# Reading an Antibody Interface on Archaeal eL18

The target is eL18, a protein of the large ribosomal subunit, here from a Nitrososphaeria archaeon; the sequence may be one domain of it. The binder is an antibody Fv, a heavy-chain and a light-chain variable domain. Every structure and every outcome below is computed, not measured, so real binding remains unknown.

Target, eL18: MKKKSENPVLKETIEALKKVAEGRNEAFWSSVLEKLSSPRSRMSVVNVGKISRLTKENDLVLVPGKLLGGGLIDHPVKVGALSASRSAVEKITAVGGSVMSLTDLAKQNPRGSGIIVMGG

Starting design, heavy chain then light chain: VH: QVQLQQSRAELARPGASVKMSCKASGYTLTYSDIQWVKQRPGQALEWIGYIYFGDLSTKNNQKFKDKATLTADKSSSTAYMQLSSLTSDDSAVYYCAREDAGLHYWGQGTTLTVSS VL: DIVLTQSPAILSVTPGDSVSLSCRASQSISKYLHWYQQRSHESPRLLITYASTLASGIPSRFSGNGSGTDFTLNINSVETEDFGMYFCQQLGSTPYTFGGGTKLEIK

Co-folded model of the target and the binder:
């Protein structure tokens, strides 16, 4: 038997998203679950500057990996991330946006409509 | 509705330690700071430090480096502050506040009285 | 540490007057400054975020401006409920220091 530590945030996130995937919009959240099962997707990095270049005001963004604070952003977005650095959260909130868990993004958007996936 | 509930008032003797709590209800603190602030009667606010719930990292004001220790329990959405080696200068009201584009949500404060 | 100097220390006014409260930072903090009101025996209340953005639920008679080192909180037509202490806080770098406050009192 292996002696791997499990990421409890990841485990909780997967369990919560499985419940959302049982609903009407199983395809989108099932695709997100597949990304979360991949270490490559979970280790991928999305910087705030990339979000700024690829989004418009009030877009919804999903980051299956890490949200980091590199670059600048000048408009509000709502970002759900598996993990987020404090600097990323600070920069996004400073322009009127928000950062949330993937679980909260799923609860607010069970169909996944209009969500832009970045990374992974 | 978001609320920050702080622990009860404390009476302590010089040299002792106390541990205060700040529990969030109505919302989780996944990517939020809890900041701690000291205010002696009739005095300005003093920033003690924060704990970031995203990774439990902390930052302390150097003035409070050996005085205040900030910890948290993510599963219960509770932040803690331990004050050590108490003196009369530590008598104050201590607030916790949640970062949400500024300190939007404040606890009711915990009053600490240190008397010989 | 970034020092915030608030002036005046005490401002005595009559309801209906318009006032400006100053907060000066010892080095540039861009727009990373918040304003708070604290009435006697109460927790502070956020008024303005990031120098100029009015916080949710705050009356429009409050406004803020400034960037860099010089910041102003404006209260247009002071009401009786506005008397109390006003603090600025910088978030440009840790420690996130507060100013010493301005007491707004009835003349």
């Amino acid at each position: 038997m292996k002696k791997k530590s499990e990421n409890p945030v990841l485990k909780e996130t997967i369990e919560a998203l499985k419940k959302v995937a049982e609903g009407r919009n199983e395809a989108f959240w099932s695709s997100v679950l597949e990304k979360l099962s991949s270490p490559r997707s979970r280790m991928s990095v999305v910087n705030v500057g990339k979000i700024s270049r690829l989004t418009k005001e009030n877009d919804l963004v999903l980051v299956p990996g890490k949200l980091l604070g590199g670059g600048l952003i000048d408009h509000p977005v709502k970002v759900g991330a598996l993990s987020a650095s404090r600097s990323a959260v600070e920069k996004i909130t400073a322009v009127g946006g928000s950062v949330m868990s993937l679980t909260d993004l799923a609860k607010q958007n069970p169909r996944g409509s209009g969500i832009i996936v970045m990374g992974g | 509705q978001v609320q920050l509930q702080q622990s009860r008032a404390e009476l302590a003797r010089p040299g002792a330690s106390v541990k205060m709590s700040c529990k969030a209800s109505g919302y989780t603190l996944t990517y939020s700071d809890i900041q701690w602030v000291k205010q002696r009667p009739g005095q300005a606010l003093e920033w003690i430090g924060y704990i970031y719930f995203g990774d439990l990292s902390t930052k302390n004001n150097q003035k409070f480096k050996d005085k205040a220790t900030l910890t948290a329990d993510k599963s219960s959405s509770t932040a803690y502050m331990q004050l050590s080696s108490l003196t009369s200068d530590d008598s104050a009201v201590y607030y916790c506040a949640r970062e949400d584009a500024g300190l939007h949500y404040w606890g009711q404060g915990t009053t600490l009285t240190v008397s010989s | 540490d970034i020092v915030l100097t608030q002036s005046p220390a005490i401002l005595s006014v009559t309801p209906g007057d318009s006032v400006s409260l100053s907060c000066r930072a010892s080095q540039s903090i861009s727009k990373y400054l918040h304003w708070y009101q604290q009435r006697s025996h109460e927790s502070p209340r956020l008024l303005i975020t990031y120098a100029s953005t009015l916080a949710s639920g705050i009356p429009s008679r409050f406004s803020g401006n400034g960037s860099g080192t010089d910041f102003t909180l404006n209260i247009n037509s002071v009401e009786t409920e506005d008397f109390g202490m006003y603090f600025c806080q910088q978030l440009g770098s840790t420690p996130y220091t507060f100013g010493g406050g301005t007491k707004l009192e009835i003349k």

Residues are numbered sequentially along each chain. In the starting model, the heavy chain does most of the work. In CDR-H1, heavy-chain T30 rests on the target's S101, Y31 reaches the strand residues around V99 and M100 and hydrogen-bonds to the backbone of A81, L82 and S83, and D33 forms a salt bridge with R86. In CDR-H2, Y50 and Y52 lie against the helix that carries R86 and V89. The light chain adds Y50 against A94 and a hydrogen bond from Y96 to R86.

## 1. Heavy-chain Y52M

Judge the heavy-chain Y52M mutant: does predicted binding to the target drop? Yes, it drops a long way, and the starting design stays the current lead.

In CDR-H2, Y52 hydrogen-bonds to the backbone of the target's A84 and covers S85, R86 and V89. With M52, the model finds no dependable placement. Methionine is also sizeable, but it has neither the hydroxyl nor the aromatic ring, which probably explains the loss.

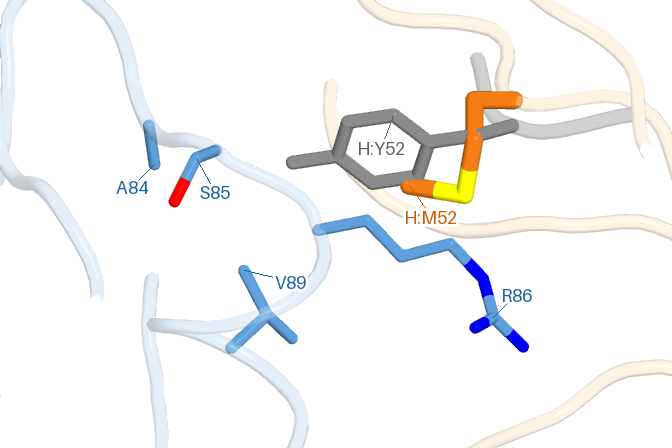
Heavy-chain Y52M laid onto the earlier design's pose, with the old side chain gray, the new one orange and the target's A84, S85, R86 and V89 blue. Here and below, any dashes link polar atoms that lie close in one sampled model; the text goes by what most predictions agree on, which may be fewer bonds.

## 2. Heavy-chain Y50H

True or false: compared with the current lead, heavy-chain Y50H changes predicted binding very little? False; it deteriorates severely, and the lead is unchanged.

Y50, also in CDR-H2, lays its ring against the target's R86. The H50 mutant has no pose the model can trust. Histidine is aromatic too, but smaller and more polar, so it likely covers the long arginine side chain less well.

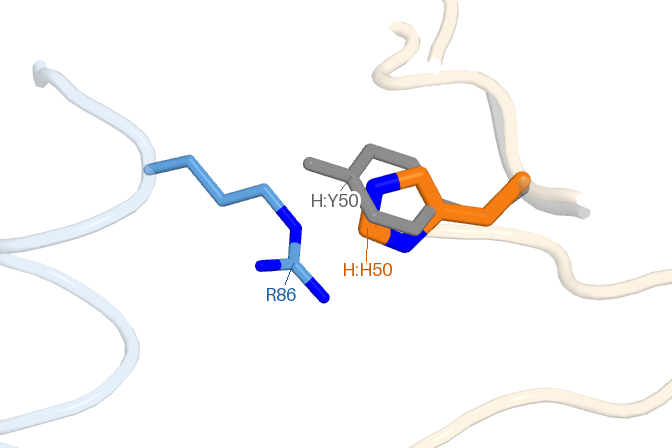
Heavy-chain Y50H laid onto the earlier design's pose, beside the target's R86.

## 3. Heavy-chain T30L/Y31L/Y52W

I would like to ask, if you don't mind, whether heavy-chain T30L/Y31L/Y52W is bad news for predicted binding. Yes, very bad news; the lead stands.

Before the change, T30 touches the target's S101, Y31 spans the strand surface and Y52 holds A84 and the helix. Afterwards, none of the three has a reliable position. Tryptophan keeps an aromatic ring at 52 but loses tyrosine's hydroxyl, a possible cause. With three substitutions at once, the blame cannot be divided.

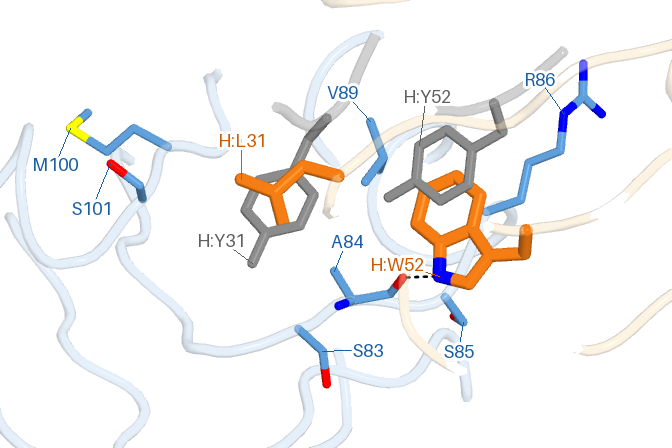
Heavy-chain Y31L and Y52W, with the target's S83, A84, S85, R86, V89, M100 and S101.

## 4. Light-chain Y96F

Does light-chain Y96F make this binder stickier to the target, as modelled? No, about equally sticky, so the substitution is not carried forward.

In CDR-L3, Y96 hydrogen-bonds to the target's R86. F96 cannot, but its ring rests against the same arginine, and light-chain Y32 now settles on A94. These new contacts may offset the lost hydrogen bond.

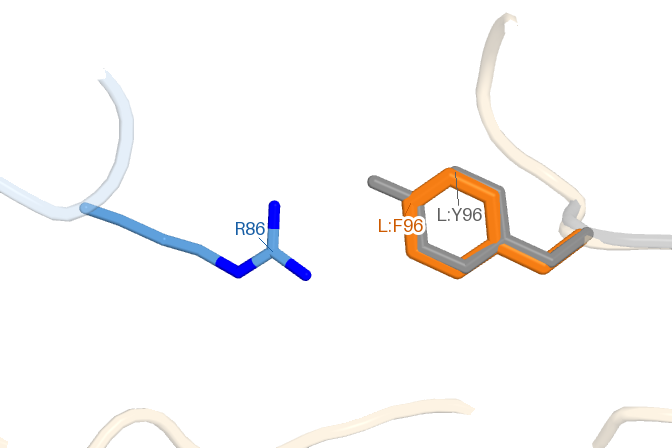
Light-chain Y96F, beside the target's R86.

## 5. Heavy-chain D33Q with light-chain K31W/Y96E

Is it true that heavy-chain D33Q with light-chain K31W/Y96E would leave predicted binding unaffected? No, binding would drop heavily, and the lead stays put.

Heavy-chain D33 pairs its negative charge with the target's R86, and light-chain Y96 hydrogen-bonds to that same residue; light-chain K31 has no lasting contact. In the mutant, no placement is convincing. Glutamine is neutral, so losing the charge pair may hurt in this pose, but the trial does not isolate it.

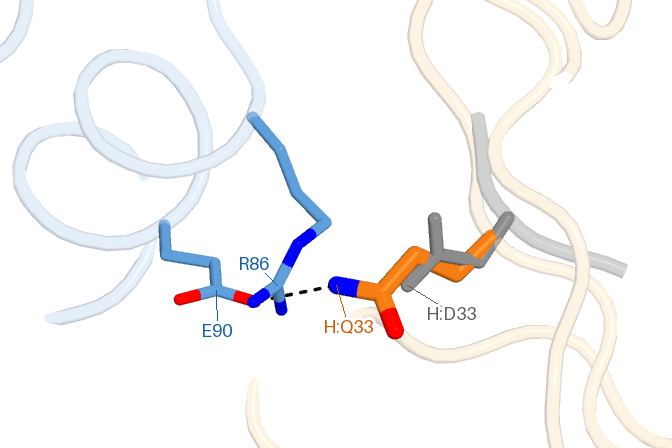
Heavy-chain D33Q, with the target's R86 and E90.

## 6. Heavy-chain D33T/Y52R with light-chain Y96L

Judge the mutant with heavy-chain D33T/Y52R and light-chain Y96L: does predicted binding drop? Yes, by a wide margin, and the lead is kept.

All three original residues contact the target's R86, D33 through a salt bridge. None of the replacements can be placed with confidence. R52 would bring a positive charge toward the positive R86, a likely source of repulsion, though the other two substitutions may also contribute.

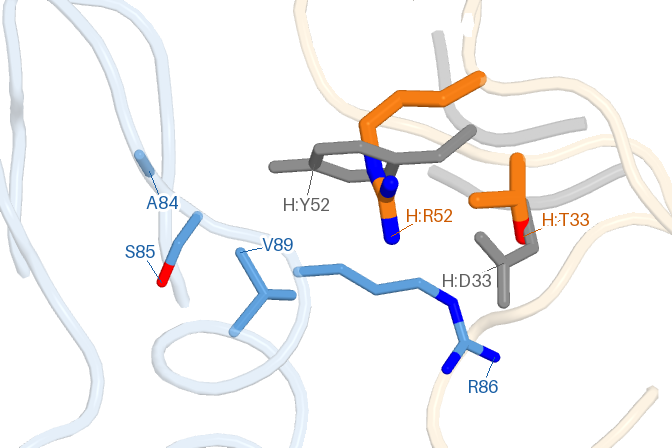
Heavy-chain Y52R and D33T laid onto the earlier design's pose, with the target's A84, S85, R86 and V89.

## 7. Heavy-chain Y52G with light-chain Y32M/Y50W

True or false: compared with the current lead, heavy-chain Y52G with light-chain Y32M/Y50W changes predicted binding very little? False; binding deteriorates greatly, and the lead remains.

Heavy-chain Y52 grips A84, S85, R86 and V89, while light-chain Y50 sits on A94 and light-chain Y32 only grazes it. The mutant gives no trustworthy pose. Glycine has no side chain to replace tyrosine's contacts, which is probably costly, but the light-chain changes cannot be cleared.

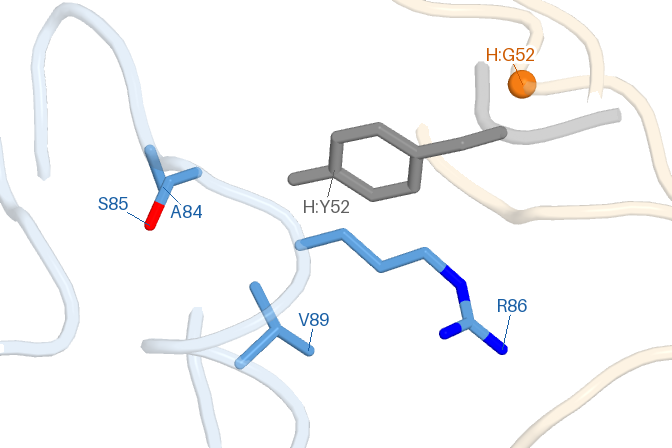
Heavy-chain Y52G laid onto the earlier design's pose, with the target's A84, S85, R86 and V89.

## 8. Heavy-chain Y27W/T30V with light-chain Y32H

I would like to ask, if you don't mind, whether heavy-chain Y27W/T30V with light-chain Y32H is bad news for predicted binding. Yes, plainly bad news, and none of it is kept.

Position 27 has no steady contact before or after, and light-chain position 32 merely brushes A94 both times. V30, however, loses T30's contact with the target's S101, and heavy-chain D33 now lies near E90, where two negative charges probably repel. Which substitution causes this is unresolved.

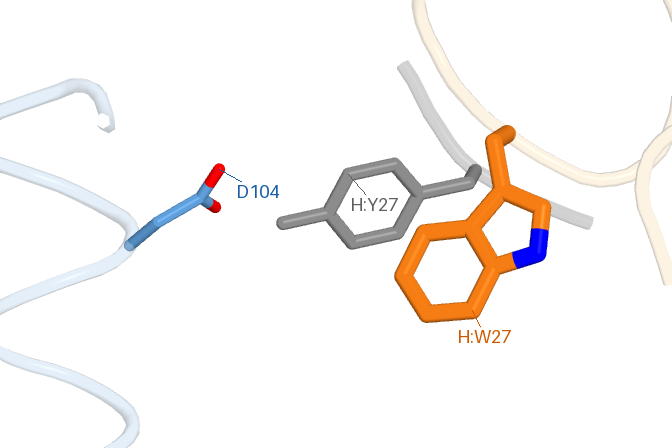
Heavy-chain Y27W, with the target's D104.

## 9. Heavy-chain Y31F

Does heavy-chain Y31F make this binder stickier to the target, by prediction? Yes, stickier, and F31 is carried forward in a new current lead.

The exchange removes only a hydroxyl, and with it the hydrogen bonds to the backbone of A81, L82 and S83. The ring keeps its contacts with S83, A84, V99 and M100. A plausible reading is that a fully nonpolar ring suits this largely nonpolar patch, outweighing the lost hydrogen bonds.

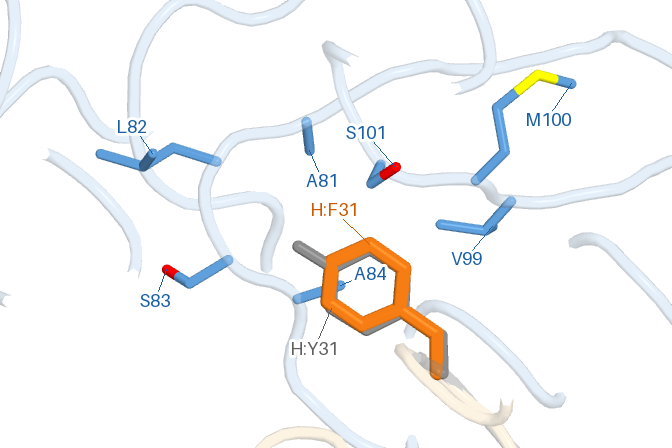
Heavy-chain Y31F, with the target's A81, L82, S83, A84, V99, M100 and S101.

## 10. Heavy-chain D100G/A101G/G102K

Is it true that heavy-chain D100G/A101G/G102K would leave predicted binding unaffected? No, binding would rise, and all three substitutions join F31 in the lead.

These CDR-H3 positions do little visible work. A101 lightly touches the target's T93, and afterwards G100 and G101 do the same; position 102 makes no steady contact either way. The contacts therefore don't explain the gain, and it belongs to the trio, not to any one member.

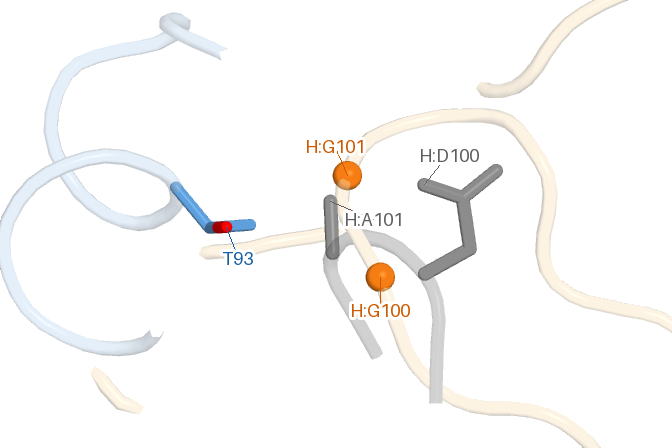
Heavy-chain A101G and D100G, beside the target's T93.

## 11. Heavy-chain D33L/E99I with light-chain S93N

Judge the mutant with heavy-chain D33L/E99I and light-chain S93N: does predicted binding drop? No, it climbs, and all three substitutions enter the current lead.

The binder shifts on the target. D33's salt bridge with R86 gives way to L33 resting on V89 and E90, I99 lightly touches T93, and N93 stays out of contact. Heavy-chain T28 gains a hydrogen bond to D104, and F31 spreads onto L82 and S101. Light-chain Y50 leaves T93 and A94, and light-chain Y96 loses R86. Removing two negative charges near E90's side of the interface may help, but the combination hides each share.

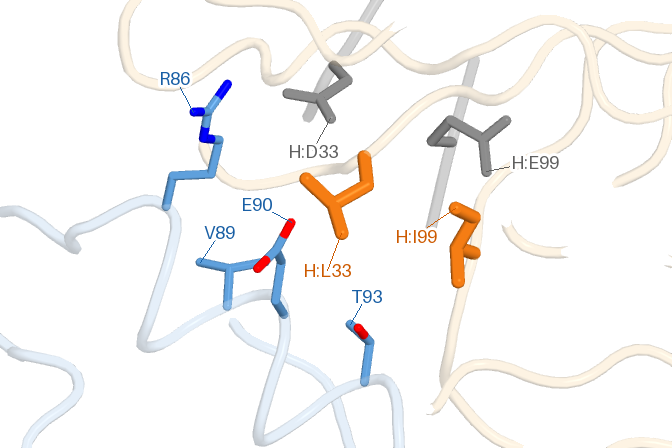
Heavy-chain D33L and E99I, with the target's R86, V89, E90 and T93.

## 12. Heavy-chain Y50I/S57L/K59N

True or false: compared with the current lead, heavy-chain Y50I/S57L/K59N changes predicted binding very little? False; it deteriorates drastically, and the lead is retained.

In the lead, Y50 covers R86 and E90 and hydrogen-bonds to E90, S57 hydrogen-bonds to R86, and K59 forms a salt bridge with E90 despite lying near the like-charged R86. The replacements barely reach R86. Contacts from F31, heavy-chain T58 and light-chain Y32 disappear too. Most likely, nonpolar or neutral side chains serve this charged pair poorly, though the trial cannot rank the three.

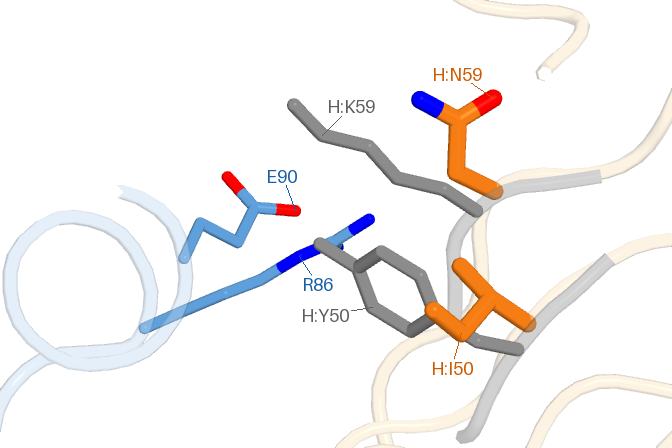
Heavy-chain Y50I and K59N, with the target's R86 and E90.

## 13. Heavy-chain G101A

I would like to ask, if you don't mind, whether heavy-chain G101A is bad news for predicted binding. Neither good nor bad, so G101 stays.

G101 shares a backbone-to-backbone hydrogen bond with the target's G97. A101 loses it and makes no steady contact, while light-chain T49 comes to rest on G96. That new contact may compensate for the loss.

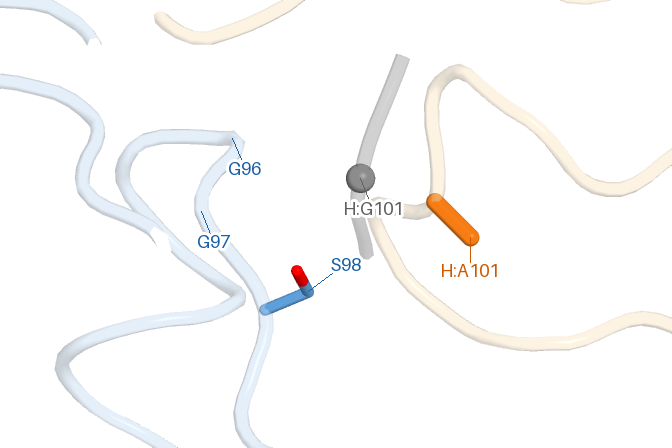
Heavy-chain G101A, with the target's G96, G97 and S98.

## 14. Heavy-chain G100A with light-chain Y32R/L91M

Does heavy-chain G100A with light-chain Y32R/L91M make this binder stickier to the target, as computed? No, about equally sticky, and the lead does not change.

Light-chain Y32 covers A94 and V95; R32 keeps A94 and hydrogen-bonds to the backbone of I73. M91 holds A94 as L91 did and adds T93, while A100 makes only glancing contact. Elsewhere, K59, I99 and light-chain Y50 gain contacts with E90, T93 and P76, but S57 loses its hydrogen bond to R86. Gains and losses seem to balance.

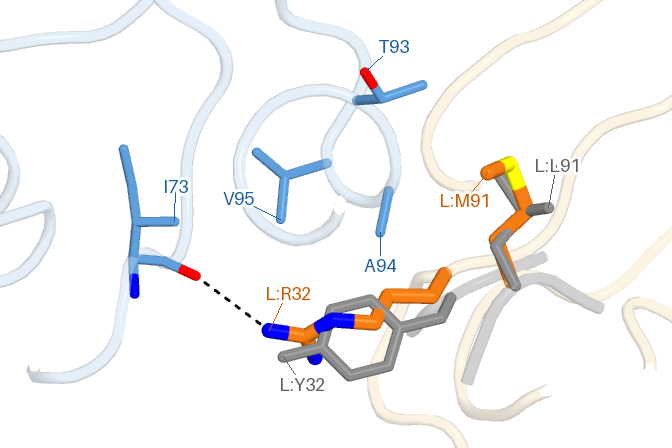
Light-chain Y32R and L91M, with the target's I73, T93, A94 and V95.

## 15. Heavy-chain K102G

Is it true that heavy-chain K102G would leave predicted binding unaffected? Yes, essentially unaffected, and K102 remains in the lead.

K102 only skims the target's N58 and G96. G102 instead forms a backbone-to-backbone hydrogen bond with G96, and light-chain T49 rests there too, but light-chain Y50 loses its hydrogen bond to the backbone of D74. The lysine side chain therefore appears to matter little in this lead.

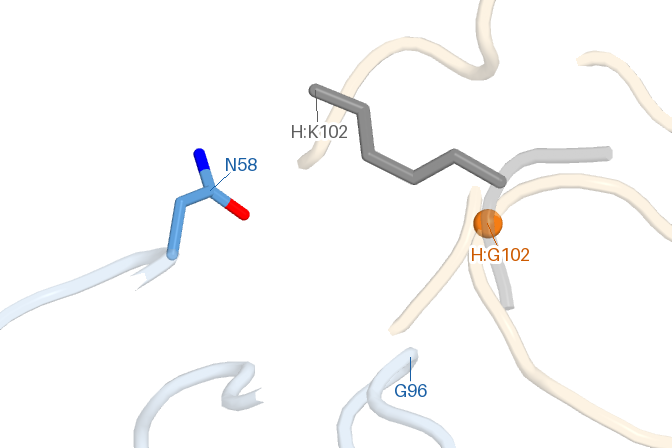
Heavy-chain K102G, with the target's N58 and G96.

## 16. Heavy-chain T28N/Y52Q/G101Q

Judge the heavy-chain T28N/Y52Q/G101Q mutant: does predicted binding drop? Yes, it falls very far, and the lead is untouched.

T28 hydrogen-bonds to the target's D104, Y52 anchors A84 and the helix, and G101 meets G97 through its backbone. No reliable pose survives the change. Glutamine is polar but lacks Y52's aromatic ring, a probable weakness, though the other substitutions may share the blame.

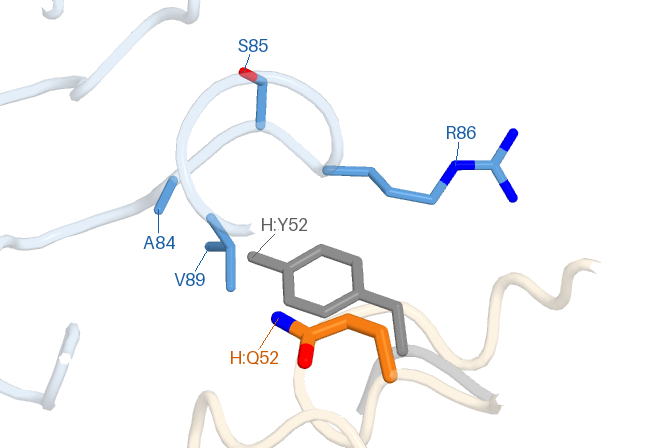
Heavy-chain Y52Q laid onto the earlier design's pose, with the target's A84, S85, R86 and V89.

## The final design

The overall best is the mutant from section 11. It carries heavy-chain Y31F, D33L, E99I, D100G, A101G and G102K with light-chain S93N, and it is predicted to bind far better than the starting design.

Final design, heavy chain then light chain: VH: QVQLQQSRAELARPGASVKMSCKASGYTLTFSLIQWVKQRPGQALEWIGYIYFGDLSTKNNQKFKDKATLTADKSSSTAYMQLSSLTSDDSAVYYCARIGGKLHYWGQGTTLTVSS VL: DIVLTQSPAILSVTPGDSVSLSCRASQSISKYLHWYQQRSHESPRLLITYASTLASGIPSRFSGNGSGTDFTLNINSVETEDFGMYFCQQLGNTPYTFGGGTKLEIK

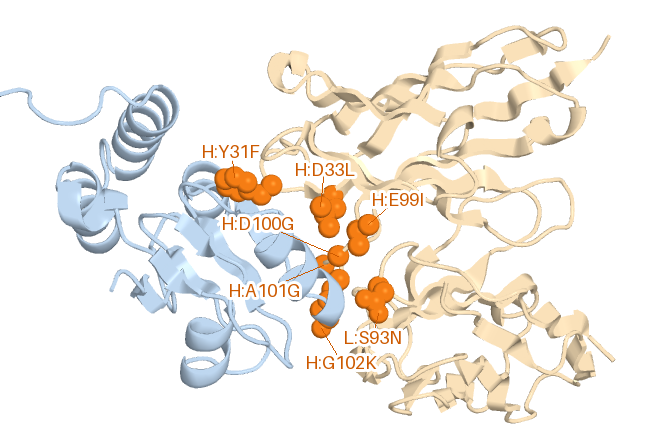
The whole final complex, with the target pale blue, the binder pale orange and the side chains that differ from the start shown as orange spheres.

## What this target wants from a binder

The predictions favor a heavy-chain grip on the helix around R86, V89 and E90 and on the neighboring strands. Position 52 calls for tyrosine: methionine alone fails badly, and tryptophan, arginine, glycine and glutamine all appear in combinations that fail. Position 50 also favors tyrosine's broad ring; histidine fails alone, and isoleucine fails in company.

Position 31 favors a flat nonpolar ring. Phenylalanine improves on tyrosine, while leucine appears only in a failed trio. Position 33 depends on its setting: leucine belongs to a successful combination with a shifted pose, whereas glutamine and threonine belong to failed ones. Heavy-chain S57 and K59 suit the charged R86 and E90, and replacing them together with Y50 is very costly, though their separate shares are unknown.

CDR-H3 looks more forgiving. Small residues at 100 and 101 and either lysine or glycine at 102 are tolerated, but a bulky glutamine at 101 occurs in a failed mutant. On the light chain, aromatic Y50 and nonpolar L91 support the edge around A94 and V95, and positions 32 and 91 accept some change together. Above all, the predictions advise against giving up the tyrosines at heavy-chain 50 and 52, or placing a positive charge at 52, facing R86.